The target is a STAS/SEC14 domain-containing protein from Hymenobacter: MIPTPPLPLLQLTPRPDLGILMGRWGFQPGPAQLPAAYEELARVGLREKCCFWLQDIRRRTLNDPQTTQWLLTDFFPDMAAQLGARLCVAYLVGPDLHQQIVTGPAFAPIDSYTGQPFVVGFFGDEGEAISWLTAQQEAAHP

The starting binder is an antibody Fv: VH: EVQLQESGPSLVKPSQTLSLTCSVTGDLIIYYRWNWIRKFPGNKLEYMGYISLSGEAYYNPSLESRISITRDTSKNQYYLQLNSVTTEDTATYFCARGKRIFAFDYWGQGTTLTVSS VL: QAVVTQESALTTSPGETVTLTCRSSTGAVTTGDNANWVQEKPDHLFTGLIGGTSNRVPGVPARFSGSLIGDKAALTITGAQTEDEAIYFCALRGPNYFVFGGGTKLTVL

Here is the predicted structure of the unmutated complex.
Amino acid sequence: MIPTPPLPLLQLTPRPDLGILMGRWGFQPGPAQLPAAYEELARVGLREKCCFWLQDIRRRTLNDPQTTQWLLTDFFPDMAAQLGARLCVAYLVGPDLHQQIVTGPAFAPIDSYTGQPFVVGFFGDEGEAISWLTAQQEAAHP
Amino acid sequence: EVQLQESGPSLVKPSQTLSLTCSVTGDLIIYYRWNWIRKFPGNKLEYMGYISLSGEAYYNPSLESRISITRDTSKNQYYLQLNSVTTEDTATYFCARGKRIFAFDYWGQGTTLTVSS
Amino acid sequence: QAVVTQESALTTSPGETVTLTCRSSTGAVTTGDNANWVQEKPDHLFTGLIGGTSNRVPGVPARFSGSLIGDKAALTITGAQTEDEAIYFCALRGPNYFVFGGGTKLTVL
């Protein structure tokens, strides 16, 4: 009997046809696994010179508060600086997590990122996430 | 505020192993790269190596045969081990935090180690 | 390994602009060399100033800037202050390590 291999924590697929870097997150990791996974996302984002990311976290729950703070204050600003462009991150979330985000304080509304080197949005539908990223691309190249 | 503190012996005999600890407060070591650098008498700096976010270590080729860098995430510490020391290893040893482009943004205050009979 | 070369000493005055340079023995310095600049003040007080050639470490005063000038990395202090008297090291990236220059002693009279 051959065991089924587990889903990878993070599977990255550049979509040059969409101008988007897609990440599919396979499960909710312990907090100690997140920094290395985000470093791999950074490596691929820089290689592809892509500042429009769709991150499918429908198999995940919220990050711990410390990881969230690290992403907002260190990782995302640093990534935008290295790309030389504003970083746009669309998180695709399941319905339960989407409700938690809408009712909780973890991330600010999209409009509150005005003037910052990055913006984060949360979406319950993949089509909406892609449409939002496309709109960000249009705004960067009027 | 991130703070780094080196600790270990101030004197080691030739042919022995030097072992140093860097204790980090104000942030978790899993988020960054962590370097060891030494300053020789005569004010020359040598980059020794680092341990990555994933716990993989990378070394200056000049030291690769004798160096080991490890970490303990539960204690928020990382370590330097240098084998088969000689008097030429006498230096002040520093730990330093790094990111992808900011290789050395925060430093410890250094610890001086003398290799002498 | 590359040899990284800096001026041994430079003198400036408060309010003046001074530029320190960092040269590699292996060729022109590029953005791929990830030039970093660090400041050492008395009693081994090291702080990072610049990384990635031109990116200022957060909290570093705006008078410090990094660039490429010709074949070299450069650190420019626009409007030097007396507290800027220090030794400045550059570091250039090898494959999985850095090489430090010999340091430039900056005197601010």

The site is mostly helical. It mixes nonpolar residues (Pro35, Ala42, Trp70, Phe75) with acidic ones (Glu39, Asp74, Asp78) and the polar Gln66, Thr67 and Gln82.

Binder residues are marked VH or VL, unmarked residues are the target's, and numbering runs sequentially along each chain. Every structure and outcome here is computed, with nothing measured in a lab. Each round is compared with the parent, the best design so far.

## Round 1: VH Ser54Gly

Problem: Does VH Ser54Gly diminish binding?

Solution: No, predicted binding is about the same, and the parent stays. Serine and glycine both just graze Ala36 from CDR-H2, so the hydroxyl seems to contribute little.

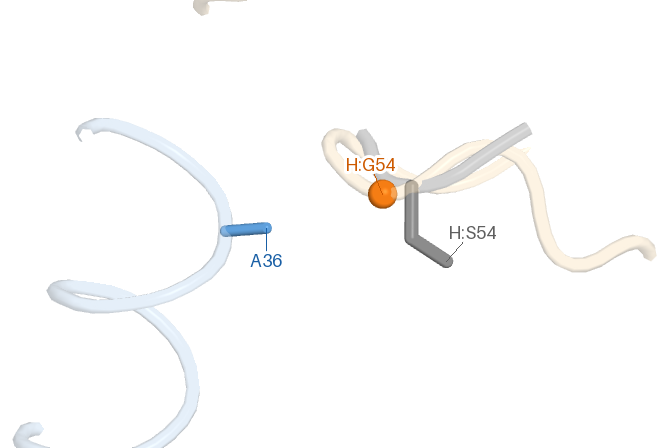
VH Ser54Gly beside Ala36, with the old side chain in gray, the new residue in orange and the target in blue. Only one of the repeated predictions is pictured each time, with dashes for its possible hydrogen bonds; only those that persist from model to model count as bonds in the text.

## Round 2: VH Lys99Thr

Problem: Should VH Lys99Thr go forward into affinity maturation?

Solution: No, it is predicted to undermine binding. This CDR-H3 lysine forms a salt bridge with Asp74, which short, uncharged threonine cannot replace. That is the likely cost, though the variant cannot be placed reliably on the target.

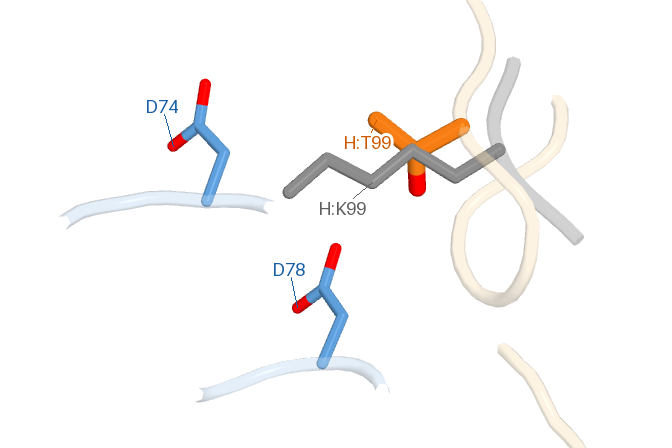
VH Lys99Thr near Asp74 and Asp78.

## Round 3: VH Tyr31Leu and VH Arg100Ser

Problem: Would VH Tyr31Leu with VH Arg100Ser raise or lower binding?

Solution: The pair is expected to lower it sharply, and is dropped. In the parent, VH Tyr31 in CDR-H1 rests against Pro35, Gln66 and Trp70 and hydrogen-bonds to Thr67. VH Arg100 in CDR-H3 forms a salt bridge with Glu39 and touches Leu46 and Gln82. The variant's pose is uncertain, and either smaller side chain could be responsible.

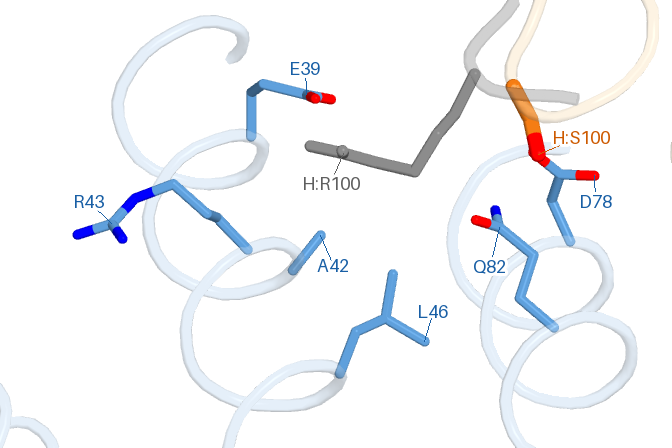
VH Arg100Ser, laid onto the parent's pose, near Glu39, Leu46 and Gln82.

## Round 4: VH Leu28Tyr and VH Lys99Arg

Problem: Is it true that VH Leu28Tyr with VH Lys99Arg leaves binding unaffected?

Solution: No, predicted binding rises greatly, and this becomes the parent. In CDR-H1, VH Tyr28 lies against Gln66 as the leucine did. VH Arg99 packs and forms salt bridges with both Asp74 and Asp78, where lysine reached only Asp74. Its broad guanidinium group plausibly drives the gain, though this round cannot separate the swaps.

Elsewhere, VH Tyr31 adds a backbone hydrogen bond with Trp70, while VH Arg100 leaves Leu46, meets Asp78 and hydrogen-bonds to Gln82.

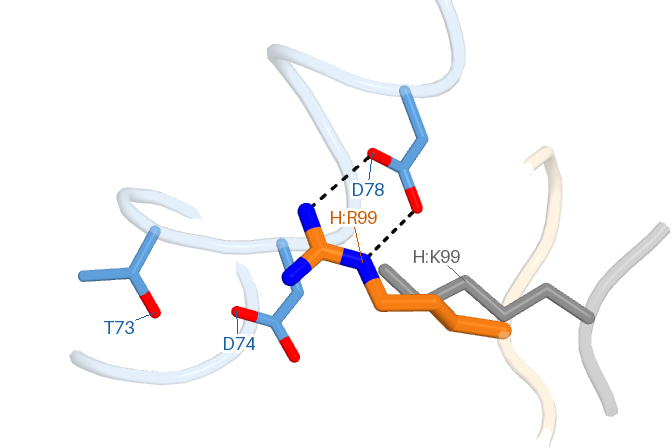
VH Lys99Arg with Thr73, Asp74 and Asp78.

## Round 5: VL Asp33Asn

Problem: Is VL Asp33Asn a neutral change for binding?

Solution: Yes, it is predicted to be neutral, so the parent stays. Neither residue makes steady target contact from this CDR-L1 position, which may be why removing the charge matters little.

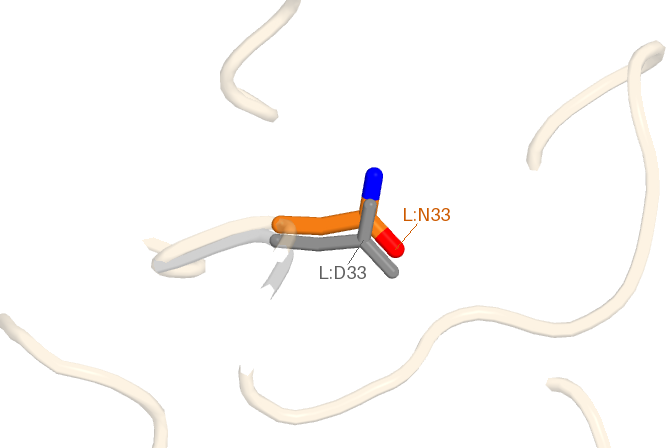
VL Asp33Asn, with no target residue close enough to draw.

## Round 6: VH Asp27Asn and VH Arg100Phe

Problem: Which way does binding move with VH Asp27Asn and VH Arg100Phe?

Solution: Upward: modelled binding improves, and both swaps carry forward. VH position 27, in CDR-H1, has no steady target contact before or after. VH Phe100 gives up arginine's salt bridge with Glu39 and hydrogen bond to Gln82, and nestles against Glu39, Ala42, Phe75 and Asp78. VH Arg99 also loses its salt bridge with Asp74.

A ring may suit this partly nonpolar patch well enough to offset those losses, but neither swap is tested alone.

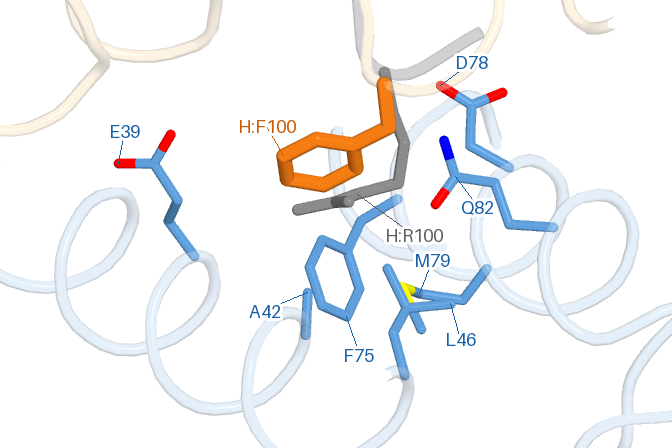
VH Arg100Phe among Glu39, Ala42, Phe75 and Asp78.

## Round 7: VH Tyr32Trp and VH Arg99Gln

Problem: Is binding diminished by VH Tyr32Trp with VH Arg99Gln?

Solution: Yes, predicted binding is greatly diminished, and neither swap is kept. VH Tyr32 in CDR-H1 sits against Trp70 and Asp74 and hydrogen-bonds to the latter, while VH Arg99 pairs with Asp78. No dependable pose emerges for the variant. Tryptophan's bulk, glutamine's lack of charge, or both could be the cause.

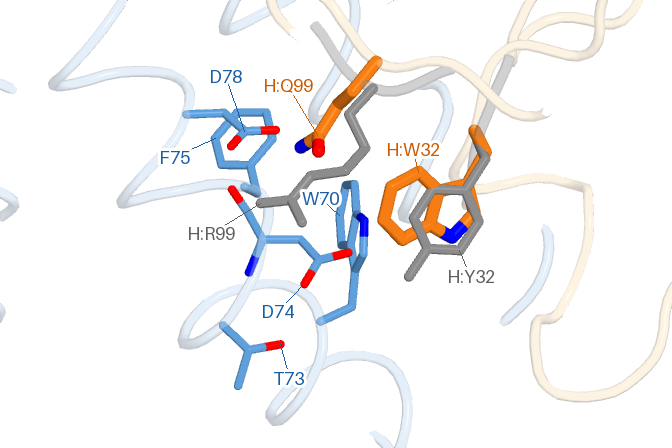
VH Tyr32Trp and VH Arg99Gln, laid onto the parent's pose, near Trp70, Asp74 and Asp78.

## Round 8: VH Tyr31Thr and VL Asn55Asp

Problem: Do VH Tyr31Thr and VL Asn55Asp belong in affinity maturation?

Solution: No, together they severely undermine predicted binding and leave the pose unresolved. Threonine is probably too small to cover Pro35, Gln66 and Trp70 while hydrogen-bonding to Thr67, as tyrosine does. VL Asn55 in CDR-L2 only brushes Ala81. That makes the lost tyrosine the likelier cause, although extra negative charge near an acidic site could also hurt.

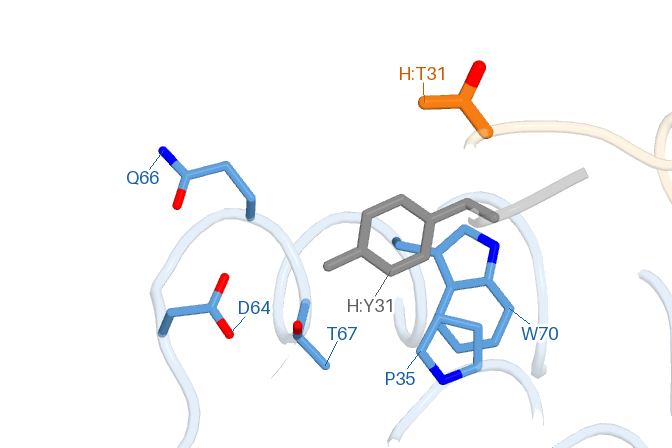
VH Tyr31Thr with Pro35, Gln66, Thr67 and Trp70.

## Round 9: VH Tyr32Trp

Problem: Would VH Tyr32Trp alone raise or lower binding?

Solution: It is expected to lower it steeply, so the parent stays. The variant has no reliable pose, but tryptophan lacks tyrosine's hydroxyl for bonding to Asp74 and may crowd Trp70. This swap alone could account for the loss in round 7, leaving glutamine's effect there unknown.

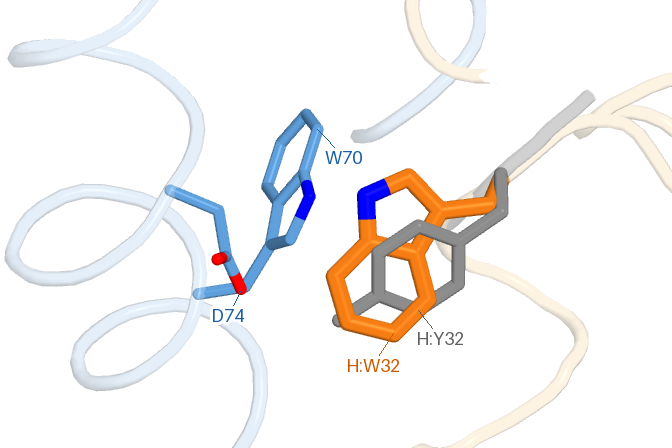
VH Tyr32Trp beside Trp70 and Asp74.

## Round 10: VH Arg99Trp and VH Phe100Met

Problem: Is it true that binding is unaffected by VH Arg99Trp with VH Phe100Met?

Solution: No, computed binding drops heavily, and the pair is discarded. Tryptophan cannot keep the salt bridge with Asp78, and flexible methionine replaces the flat ring against Ala42 and Phe75. With the swaps made together and the pose in doubt, the loss cannot be assigned to either.

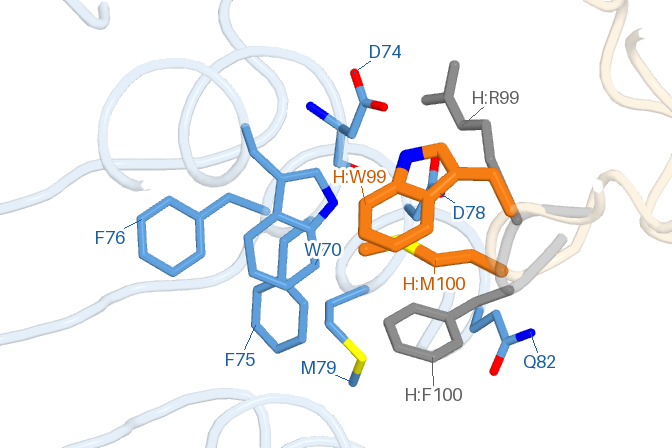
VH Arg99Trp and VH Phe100Met, laid onto the parent's pose, near Asp74, Phe75 and Asp78.

## Round 11: VH Tyr28Leu

Problem: Is VH Tyr28Leu neutral as far as binding goes?

Solution: No, it is predicted to be beneficial, and it joins the parent. The restored leucine only skims Gln66, where tyrosine packed against it, and VH Phe100 loses contact with Asp78. These contacts do not explain the gain. The result does suggest that VH Lys99Arg drove round 4, although the background has since changed.

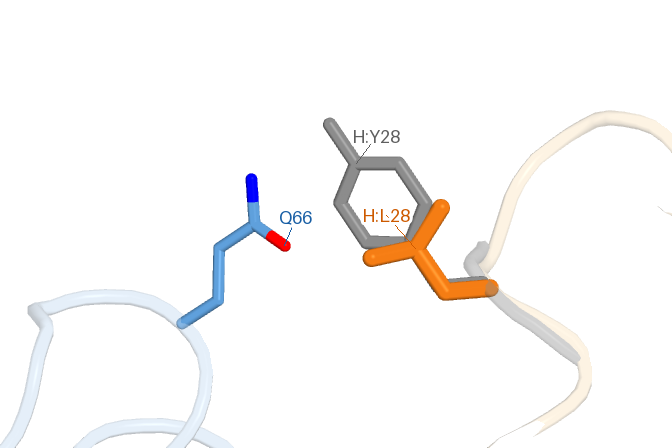
VH Tyr28Leu beside Gln66.

## Round 12: VH Leu53Ile

Problem: In which direction, if any, does VH Leu53Ile shift binding?

Solution: Downward: predicted binding deteriorates greatly, so leucine stays. From CDR-H2, it touches Pro35, Glu39 and Trp70, whereas isoleucine trades Trp70 for Ala36. In CDR-H3, VH Phe100 exchanges Glu39 for Asp78 and Met79, and VH Ile101 loses Asp78 and Ala81. Branching closer to the backbone seems to unsettle the fit beyond this one loop.

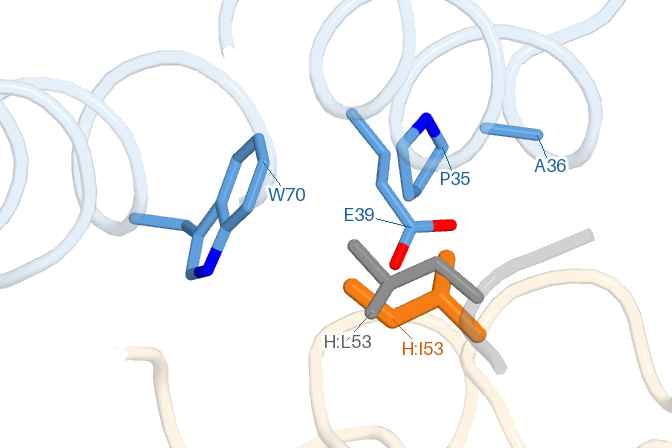
VH Leu53Ile with Pro35, Ala36, Glu39 and Trp70.

## Round 13: VL Asn55Tyr

Problem: Is binding diminished in the VL Asn55Tyr variant?

Solution: No, modelled binding is about the same, and the parent stays. Tyrosine leans on Ala81, which asparagine hardly reaches, and VH Phe100 regains Asp78. Extra contact at this edge apparently adds little.

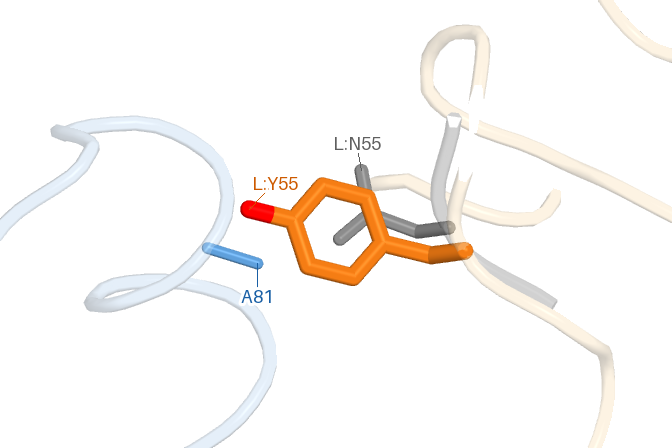
VL Asn55Tyr beside Ala81.

## Round 14: VH Tyr32Arg

Problem: Should VH Tyr32Arg be taken into affinity maturation?

Solution: No, it is predicted to weaken binding severely, with no trustworthy pose. Arginine could in principle pair with Asp74, but charge seems a poor substitute for a ring that packs against Trp70 while holding a hydroxyl toward Asp74.

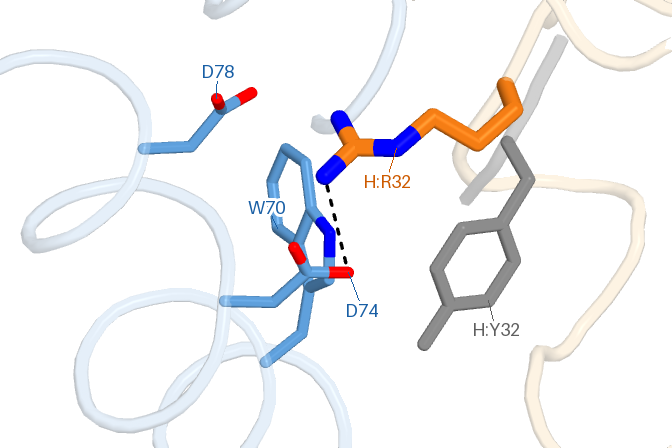
VH Tyr32Arg near Trp70, Asp74 and Asp78.

## Round 15: VH Ser54Arg and VH Arg99Lys

Problem: Would VH Ser54Arg with VH Arg99Lys raise or lower binding?

Solution: They are expected to lower it greatly, and neither is kept. VH Ser54 sits at the fringe of Ala36 and Glu39, where arginine may not fit. Lysine keeps the charge of VH Arg99 but may miss Asp78, as it does in the starting design. The pose is uncertain, so both explanations remain open.

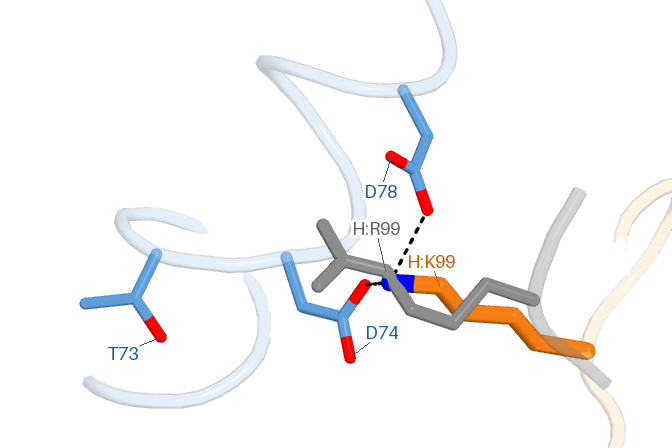
VH Arg99Lys with Thr73, Asp74 and Asp78.

## What this target wants

The best design, from round 11, carries VH Asp27Asn, VH Lys99Arg and VH Arg100Phe: VH: EVQLQESGPSLVKPSQTLSLTCSVTGNLIIYYRWNWIRKFPGNKLEYMGYISLSGEAYYNPSLESRISITRDTSKNQYYLQLNSVTTEDTATYFCARGRFIFAFDYWGQGTTLTVSS VL: QAVVTQESALTTSPGETVTLTCRSSTGAVTTGDNANWVQEKPDHLFTGLIGGTSNRVPGVPARFSGSLIGDKAALTITGAQTEDEAIYFCALRGPNYFVFGGGTKLTVL

Its interface is confidently modelled, and its predicted binding is far better than the starting design's.

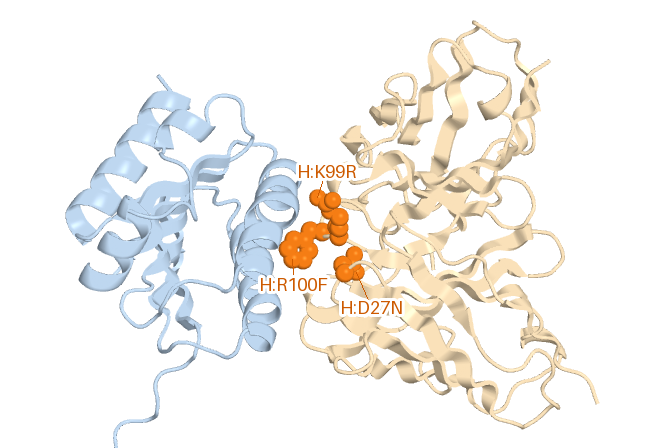
The final complex, with the target in pale blue, the binder in pale orange and side chains that differ from the start as orange spheres.

The predictions favor an interface carried by VH. In CDR-H1 they favor tyrosines that combine packing with hydrogen bonds: VH Tyr31 at Pro35, Thr67 and Trp70, and VH Tyr32 at Trp70 and Asp74. VH Leu53 adds a nonpolar side chain shaped to reach Trp70.

In CDR-H3 they favor arginine at VH 99, facing Asp74 and Asp78, and phenylalanine at VH 100, against Ala42 and Phe75. The evidence for VH 31 and VH 100 comes only from paired swaps. VH Ile30 and VH Ile101 add packing and VH Arg33 pairs with Glu39, but none of these is varied.

The predictions argue against tryptophan or arginine at VH 32, isoleucine at VH 53, losing the charge at VH 99 and, probably, shrinking VH 31. Glycine at VH 54, asparagine at VL 33 and tyrosine at VL 55 make little predicted difference.